User: The target is an XRE family transcriptional regulator from Eubacterium: MFYYNIKESGKRIKELRKAKGLTQEKLSEKIGISCQGLKMIECGINGARIDTFVYLAEVLDTTIDYLVLGRSCMVIDDE

The starting binder is this nanobody: QVQLVESGGGLVQPGRSLRLSCAASGYIIRHYVMAWYRQAPGKQRELVASIGIRGSATYADSVKGRFTISRDNGKNTVYLQMNSLKPEDTAVYYCNVVGSDYWGQGTQVTVSS

Computed backbone of the complex, before any changes:
Amino acid sequence: MFYYNIKESGKRIKELRKAKGLTQEKLSEKIGISCQGLKMIECGINGARIDTFVYLAEVLDTTIDYLVLGRSCMVIDDE
Amino acid sequence: QVQLVESGGGLVQPGRSLRLSCAASGYIIRHYVMAWYRQAPGKQRELVASIGIRGSATYADSVKGRFTISRDNGKNTVYLQMNSLKPEDTAVYYCNVVGSDYWGQGTQVTVSS
């Protein structure tokens, strides 16, 4: 069952940021939020706003779908 | 089933090249940021290179200029071209979707005289 798991979404954001070689300071600057705000999102304490997800997907070269839902084990046949 | 199969490793002398492949099934890799990681004995797994859905590539400082990540979405495969190999590159190499907890068996790369 797919749902917005704030903790798992934050983990994906963190891992994607690290894969891009970005600090929390640099990523927060690029997406227009405070560094503390990004820390709370990555730790799963706060959810991200939809506009924040739009910027995250662009900067991290990924999709909003992946950031929100993960779907890393998605079935190829589009179950 | 979801499966990532790494291949192309081997024993080579310093200065030589290898090309690693990662064939995916159960994933449609065009939807995911893909990466190569490596783990030497007694060390933590480390990111080597990543490639985003629109093709942006990022490299660890230790491999910049020597390694190239690429993807072929039509073949559902990710590659790592490793040039000018050094003994310090000796490790098991893994590919994965960034953020995934699933890990395959990896492929051993050994660089030794």

Where does it sit?

Reply: It covers the target's helical residues Glu15, Leu16, Ala19, Lys20 and Tyr66, and loops around Asp61 and Arg71. The binder's CDR2 gathers around target Asp61, while CDR1 and CDR3 both reach target Tyr66. Numbering is sequential along each chain, with no antibody scheme. All structures and binding effects here are computed, not measured, and may be mistaken.

User: Is tyrosine in place of binder Ser100 tolerated without loss of predicted affinity?

Reply: Yes, predicted affinity is about unchanged. This CDR3 serine has no steady contact, and the tyrosine only grazes target Arg71, apparently adding little. The starting design stays.

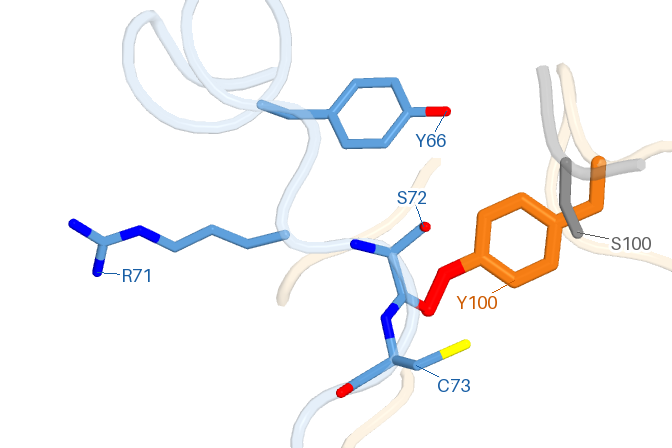
Tyrosine in place of binder Ser100, near target Tyr66 and Arg71, with the old side chain gray, the new one orange and target residues blue. These views use one predicted model apiece and draw its polar contacts as dashes; the description keeps to bonds found in a majority of the models.

User: What would you expect leucine in place of binder Val98 to do to binding?

Reply: Probably weaken it greatly, so valine stays. This CDR3 valine rests against target Glu15, Leu16 and Ala19. Leucine loses the Glu15 contact, and binder Ser50 loses its hydrogen bond to the target's Ala19 backbone. The longer side chain may shift the binder along the helix.

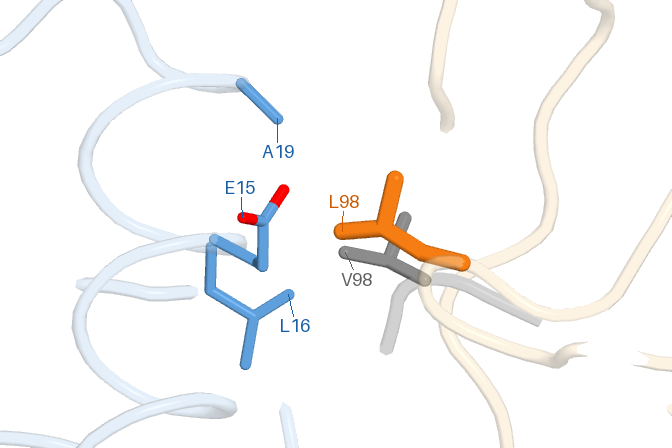
Leucine in place of binder Val98, with target Glu15, Leu16 and Ala19.

User: Is modelled binding impaired by lysine in place of binder Ser50, plus alanine in place of Gly55?

Reply: Yes, it is predicted to be severely impaired, and neither change is kept. In CDR2, Ser50 hydrogen-bonds to the target's Ala19 backbone, and the Gly55 backbone to target Asp61. The new design cannot be placed reliably. Lysine may be too long here, but the two effects are not separated.

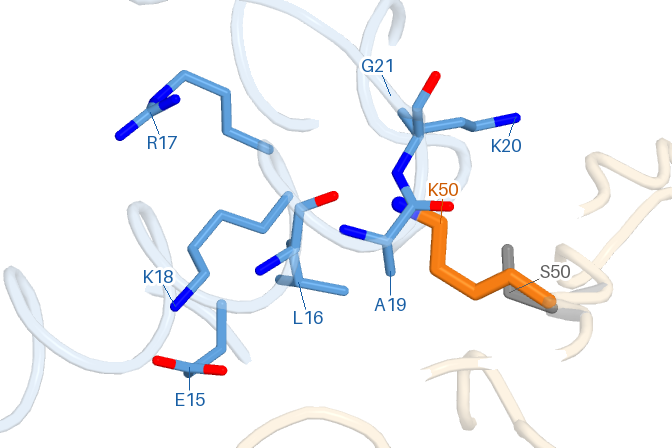
Lysine in place of binder Ser50, overlaid on the earlier design's pose, near target Ala19 and Lys20.

User: Could phenylalanine in place of binder Ile53 out-bind the best design so far?

Reply: No, it is predicted to fall short, so isoleucine stays. This CDR2 isoleucine lies against target Asp61 and Thr62. Phenylalanine keeps the backbone bonding to Asp61 but leans on target Thr62 and Thr63, suggesting that a bulky ring fits this loop less well.

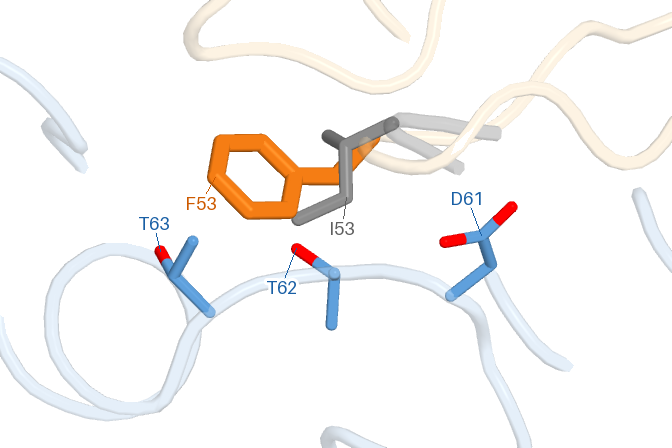
Phenylalanine in place of binder Ile53, with target Asp61, Thr62 and Thr63.

User: Is asparagine in place of binder Gly52 tolerated?

Reply: No, much of the predicted affinity is lost, and glycine stays. This CDR2 glycine just brushes target Asp61, and with asparagine no dependable complex emerges. There may be no room for the side chain, or the loop may need glycine's backbone freedom.

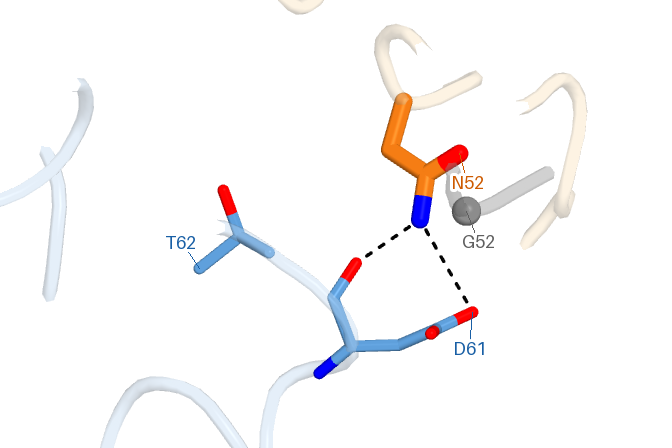
Asparagine in place of binder Gly52, with target Asp61 and Thr62.

User: What should valine in place of binder Ile28 do to binding, if anything?

Reply: Nothing much is expected, and the change is not kept. This CDR1 isoleucine skims target Ile76, and valine skims target Val75 and Ile76. Neither seems to bury much hydrophobic surface.

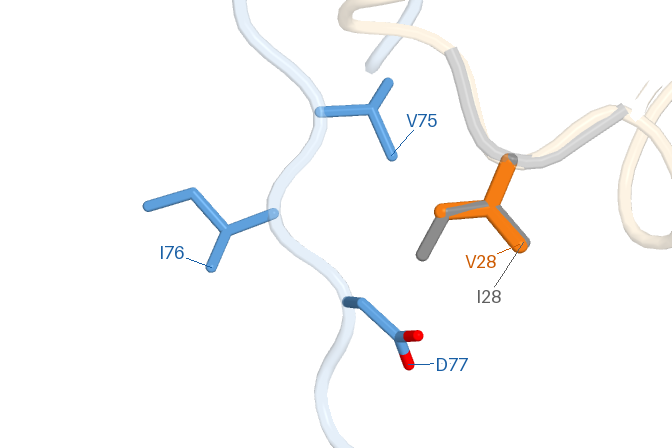
Valine in place of binder Ile28, with target Val75, Ile76 and Asp77.

User: Is predicted binding impaired by glutamate in place of binder Ile28, plus asparagine in place of His31?

Reply: Not at all; predicted binding is enhanced, making this the best design so far. Glu28 gives up the faint contact with target Ile76, while Asn31 grazes target Thr63, where histidine had no steady partner. These small CDR1 differences don't explain the gain, and neither change can be credited alone.

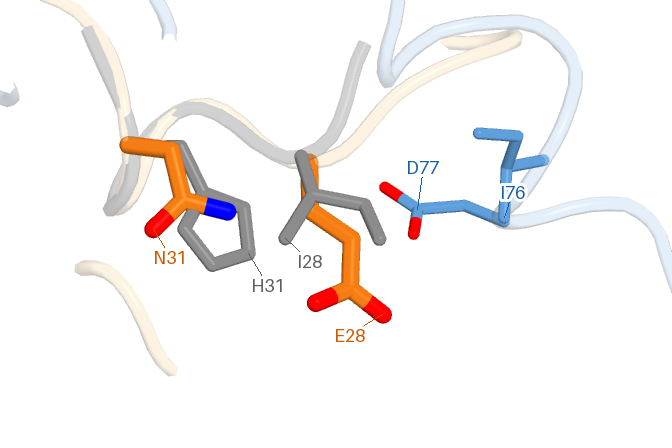
Glutamate and asparagine in place of binder Ile28 and His31, with target Ile76 and Asp77.

User: Can valine in place of the binder's new Asn31 out-bind that design?

Reply: No, the prediction is a tie, so asparagine stays. Both residues only brush target Thr63, so polarity seems to matter little here.

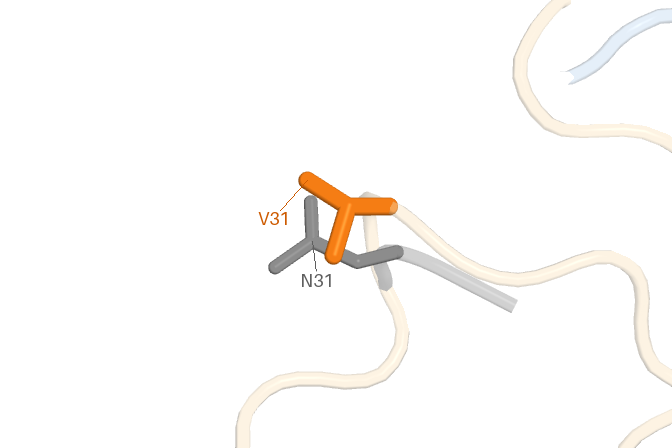
Valine in place of binder Asn31, with no target residue close enough to draw.

User: Are proline in place of binder Ser50 and alanine in place of Ser56 tolerated together?

Reply: No, computed affinity drops sharply, and both serines stay. Pro50 touches target Ala19 but cannot donate a hydrogen bond to its backbone. Ala56 loses the side-chain bonds to target Lys20 and Asp61. Binder Gly55 also lets go of target Asp61, and binder Thr58 of target Lys20. Removing both hydroxyls plausibly unravels this polar network.

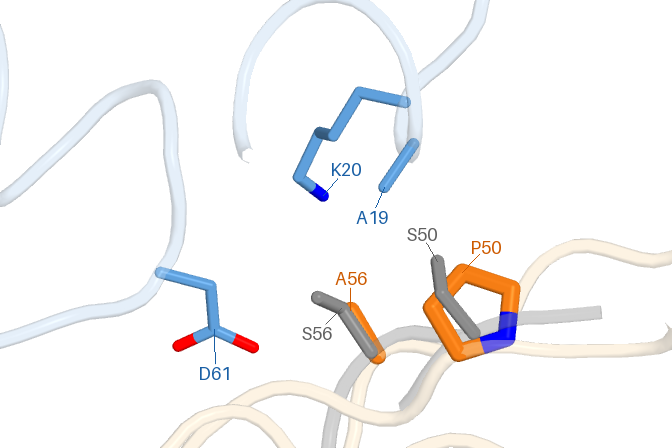
Proline and alanine in place of binder Ser50 and Ser56, with target Ala19, Lys20 and Asp61.

User: What would you expect from leucine in place of binder Tyr32?

Reply: Stronger binding is expected, and this becomes the best design so far. The CDR1 tyrosine lies against target Tyr66, Arg71 and Met74, whereas leucine meets Tyr66 and Ser72. Binder Asn31 now settles onto target Thr63, although binder Arg54 loses its salt bridge to target Glu58. The smaller side chain may let CDR1 sit closer.

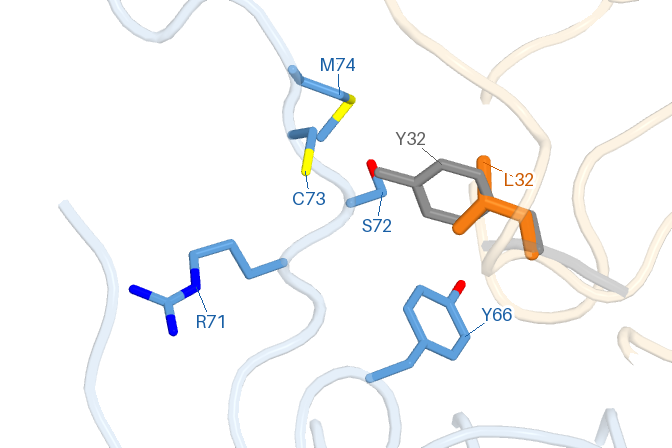
Leucine in place of binder Tyr32, with target Tyr66, Arg71, Ser72 and Met74.

User: On this background, is modelled binding impaired by leucine in place of binder Val98?

Reply: Yes, modelled binding is badly impaired, and valine stays. Leucine again loses target Glu15, and now its backbone bond to target Tyr66 too. The bond from binder Ser50 to target Ala19 also goes. Binder Arg54 regains target Glu58, but that apparently cannot offset a poor fit.

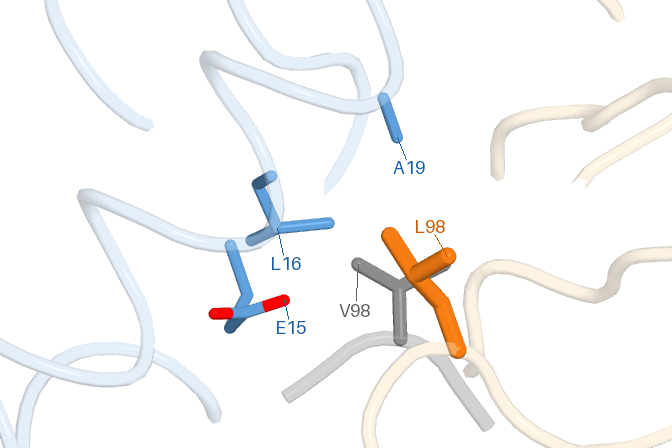
Leucine in place of binder Val98, beside target Glu15, Leu16 and Ala19.

User: Can tyrosine in place of binder Val33 out-bind the best design so far?

Reply: No, it falls short in the prediction, so valine stays. This CDR1 valine nestles against target Leu16 and Thr62. Tyrosine keeps Leu16 but trades Thr62 for target Ala19 and Asp61, while binder Leu32 leaves target Tyr66. The ring may displace its own loop.

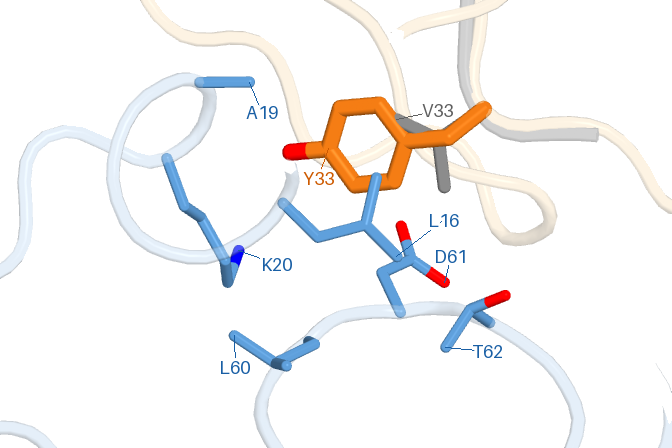
Tyrosine in place of binder Val33, with target Leu16, Ala19, Asp61 and Thr62.

User: Is histidine in place of binder Asp101 tolerated?

Reply: Yes, with predicted affinity about unchanged, though the change is not kept. In this design the CDR3 aspartate only just reaches target Lys11, and histidine has no steady partner, so there seems little to lose.

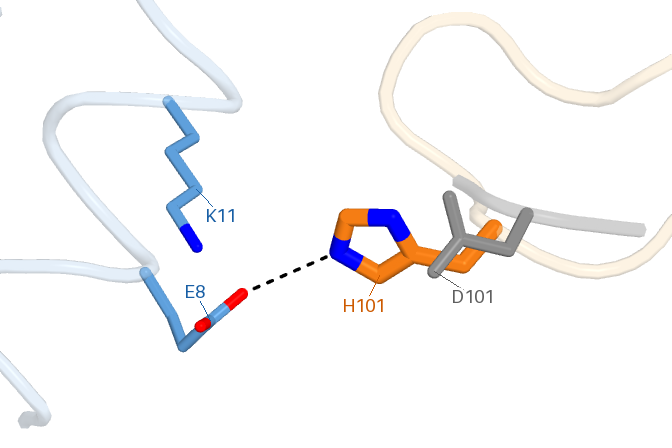
Histidine in place of binder Asp101, with target Glu8 and Lys11.

User: What would you expect isoleucine in place of binder Ser50, plus glutamate in place of Ser56, to do to binding?

Reply: Probably weaken it greatly, so both serines stay. Ile50 touches target Ala19 without the hydrogen bond. Glu56 loses serine's side-chain bonds and puts a negative charge beside target Asp61. Binder Leu32 and Val98 lose packing too. Both repulsion and bulk could contribute.

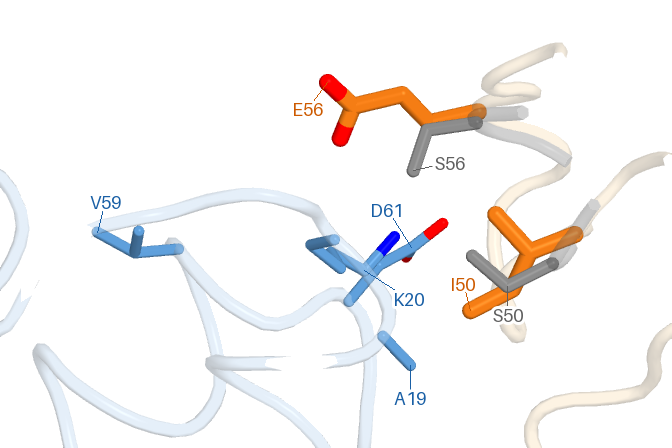
Isoleucine and glutamate in place of binder Ser50 and Ser56, with target Ala19, Lys20 and Asp61.

User: Is computed binding impaired by isoleucine in place of binder Ala57?

Reply: Not at all; computed binding improves, giving the best design so far. Neither residue steadily touches the target, but their CDR2 neighbours gain contacts. Binder Ile53 adds a backbone hydrogen bond to target Asp61, binder Ser56 presses against that aspartate, and binder Arg54 recovers its salt bridge to target Glu58. The effect may be indirect, through loop shape.

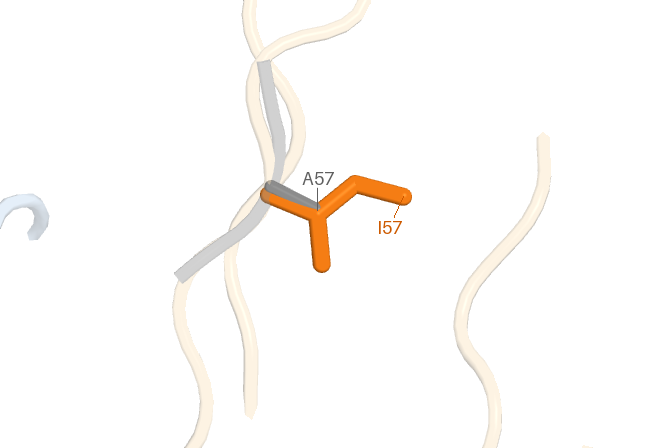
Isoleucine in place of binder Ala57, with no target residue close enough to draw.

User: Can isoleucine in place of binder Leu32, plus alanine in place of Ile53, out-bind that design?

Reply: No, they are predicted to tie, and neither change is kept. Ile32 still meets target Tyr66 and Ser72. Ala53 loses the packing against target Asp61 and Thr62 but keeps its backbone bonds, which may matter more. New hydrogen bonds from binder Tyr27 and Arg54 to the target's backbone could also compensate.

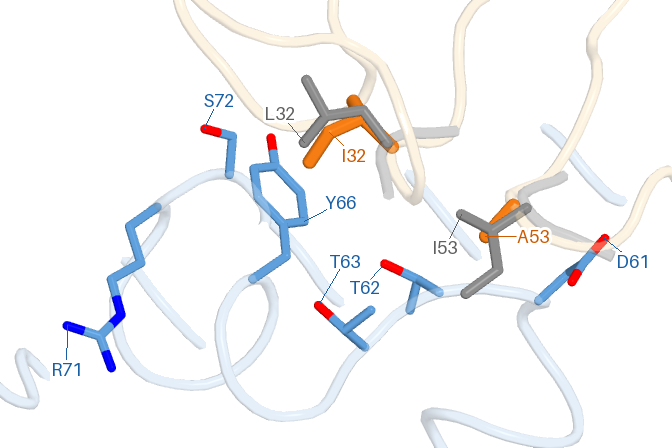
Isoleucine and alanine in place of binder Leu32 and Ile53, with target Asp61, Thr62, Tyr66 and Ser72.

User: Is asparagine in place of binder Gly55 tolerated?

Reply: Yes, predicted affinity is about the same, and glycine stays. The bond to target Asp61 comes from the backbone and survives, while a salt bridge from binder Asp101 to target Lys11 disappears at no evident cost. This hints that lysine at binder position 50 was the main problem in the earlier pairing with Ala55.

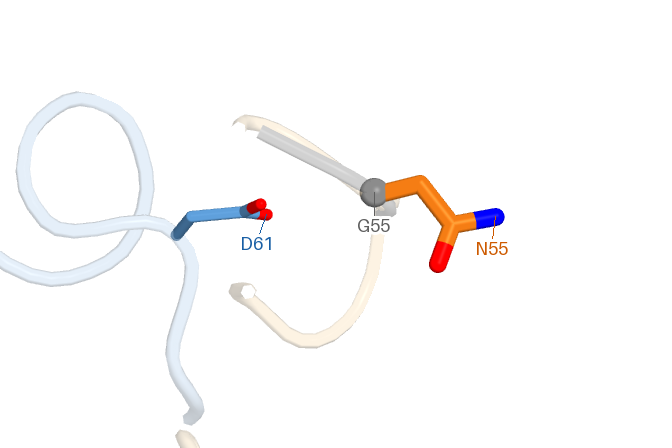
Asparagine in place of binder Gly55, with target Asp61.

User: What would you expect from asparagine in place of binder Gly52, plus alanine in place of Arg54?

Reply: Much weaker binding is expected, and neither change is kept. Gly52 lies at the edge of target Asp61, while Arg54 forms salt bridges with target Glu58 and Asp61 that alanine cannot make. The new design has no reliable placement. Asn52 alone already had that effect, so the arginine's contribution remains unknown.

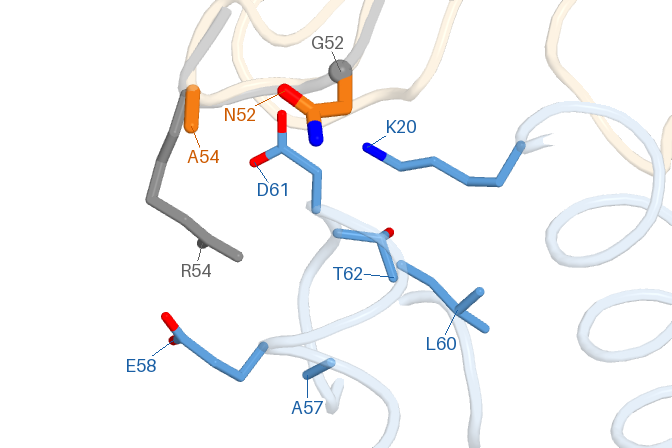
Asparagine and alanine in place of binder Gly52 and Arg54, overlaid on the earlier design's pose, near target Glu58 and Asp61.

User: Which design is best overall?

Reply: The binder carrying Glu28, Asn31, Leu32 and Ile57, which has a confidently modelled interface and is predicted to bind far better than the start: QVQLVESGGGLVQPGRSLRLSCAASGYEIRNLVMAWYRQAPGKQRELVASIGIRGSITYADSVKGRFTISRDNGKNTVYLQMNSLKPEDTAVYYCNVVGSDYWGQGTQVTVSS

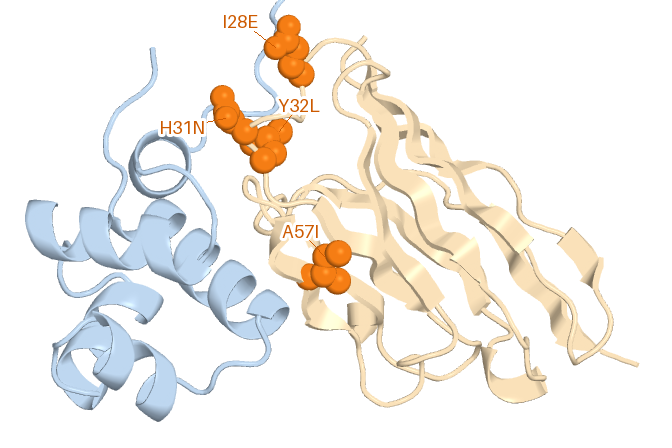
The final complex, with the target pale blue, the binder pale orange and side chains that differ from the start as orange spheres.

User: What does this target want from a binder?

Reply: The predictions favor compact hydrophobic side chains against the target's Leu16 helix, namely binder Val33 and Val98, and leucine over tyrosine at binder position 32, against target Tyr66. In CDR2 they favor glycine at 52 and small hydrogen-bonding side chains at 50 and 56, although those serines are only tested in paired changes. Target Asp61 appears central, held by the binder's backbone from 53 to 56 and by the Arg54 and Ser56 side chains. Positions with little direct contact can help too, as binder Ile57 and the Glu28 and Asn31 pair suggest.

On the binder, the predictions argue against leucine at 98, aromatic rings at 33 or 53, asparagine at 52 and, less certainly, bulk or proline at 50 and a negative charge at 56. Overall, they favor a close fit of modest side chains that leaves the hydrogen bonds to target Ala19 and Asp61 intact.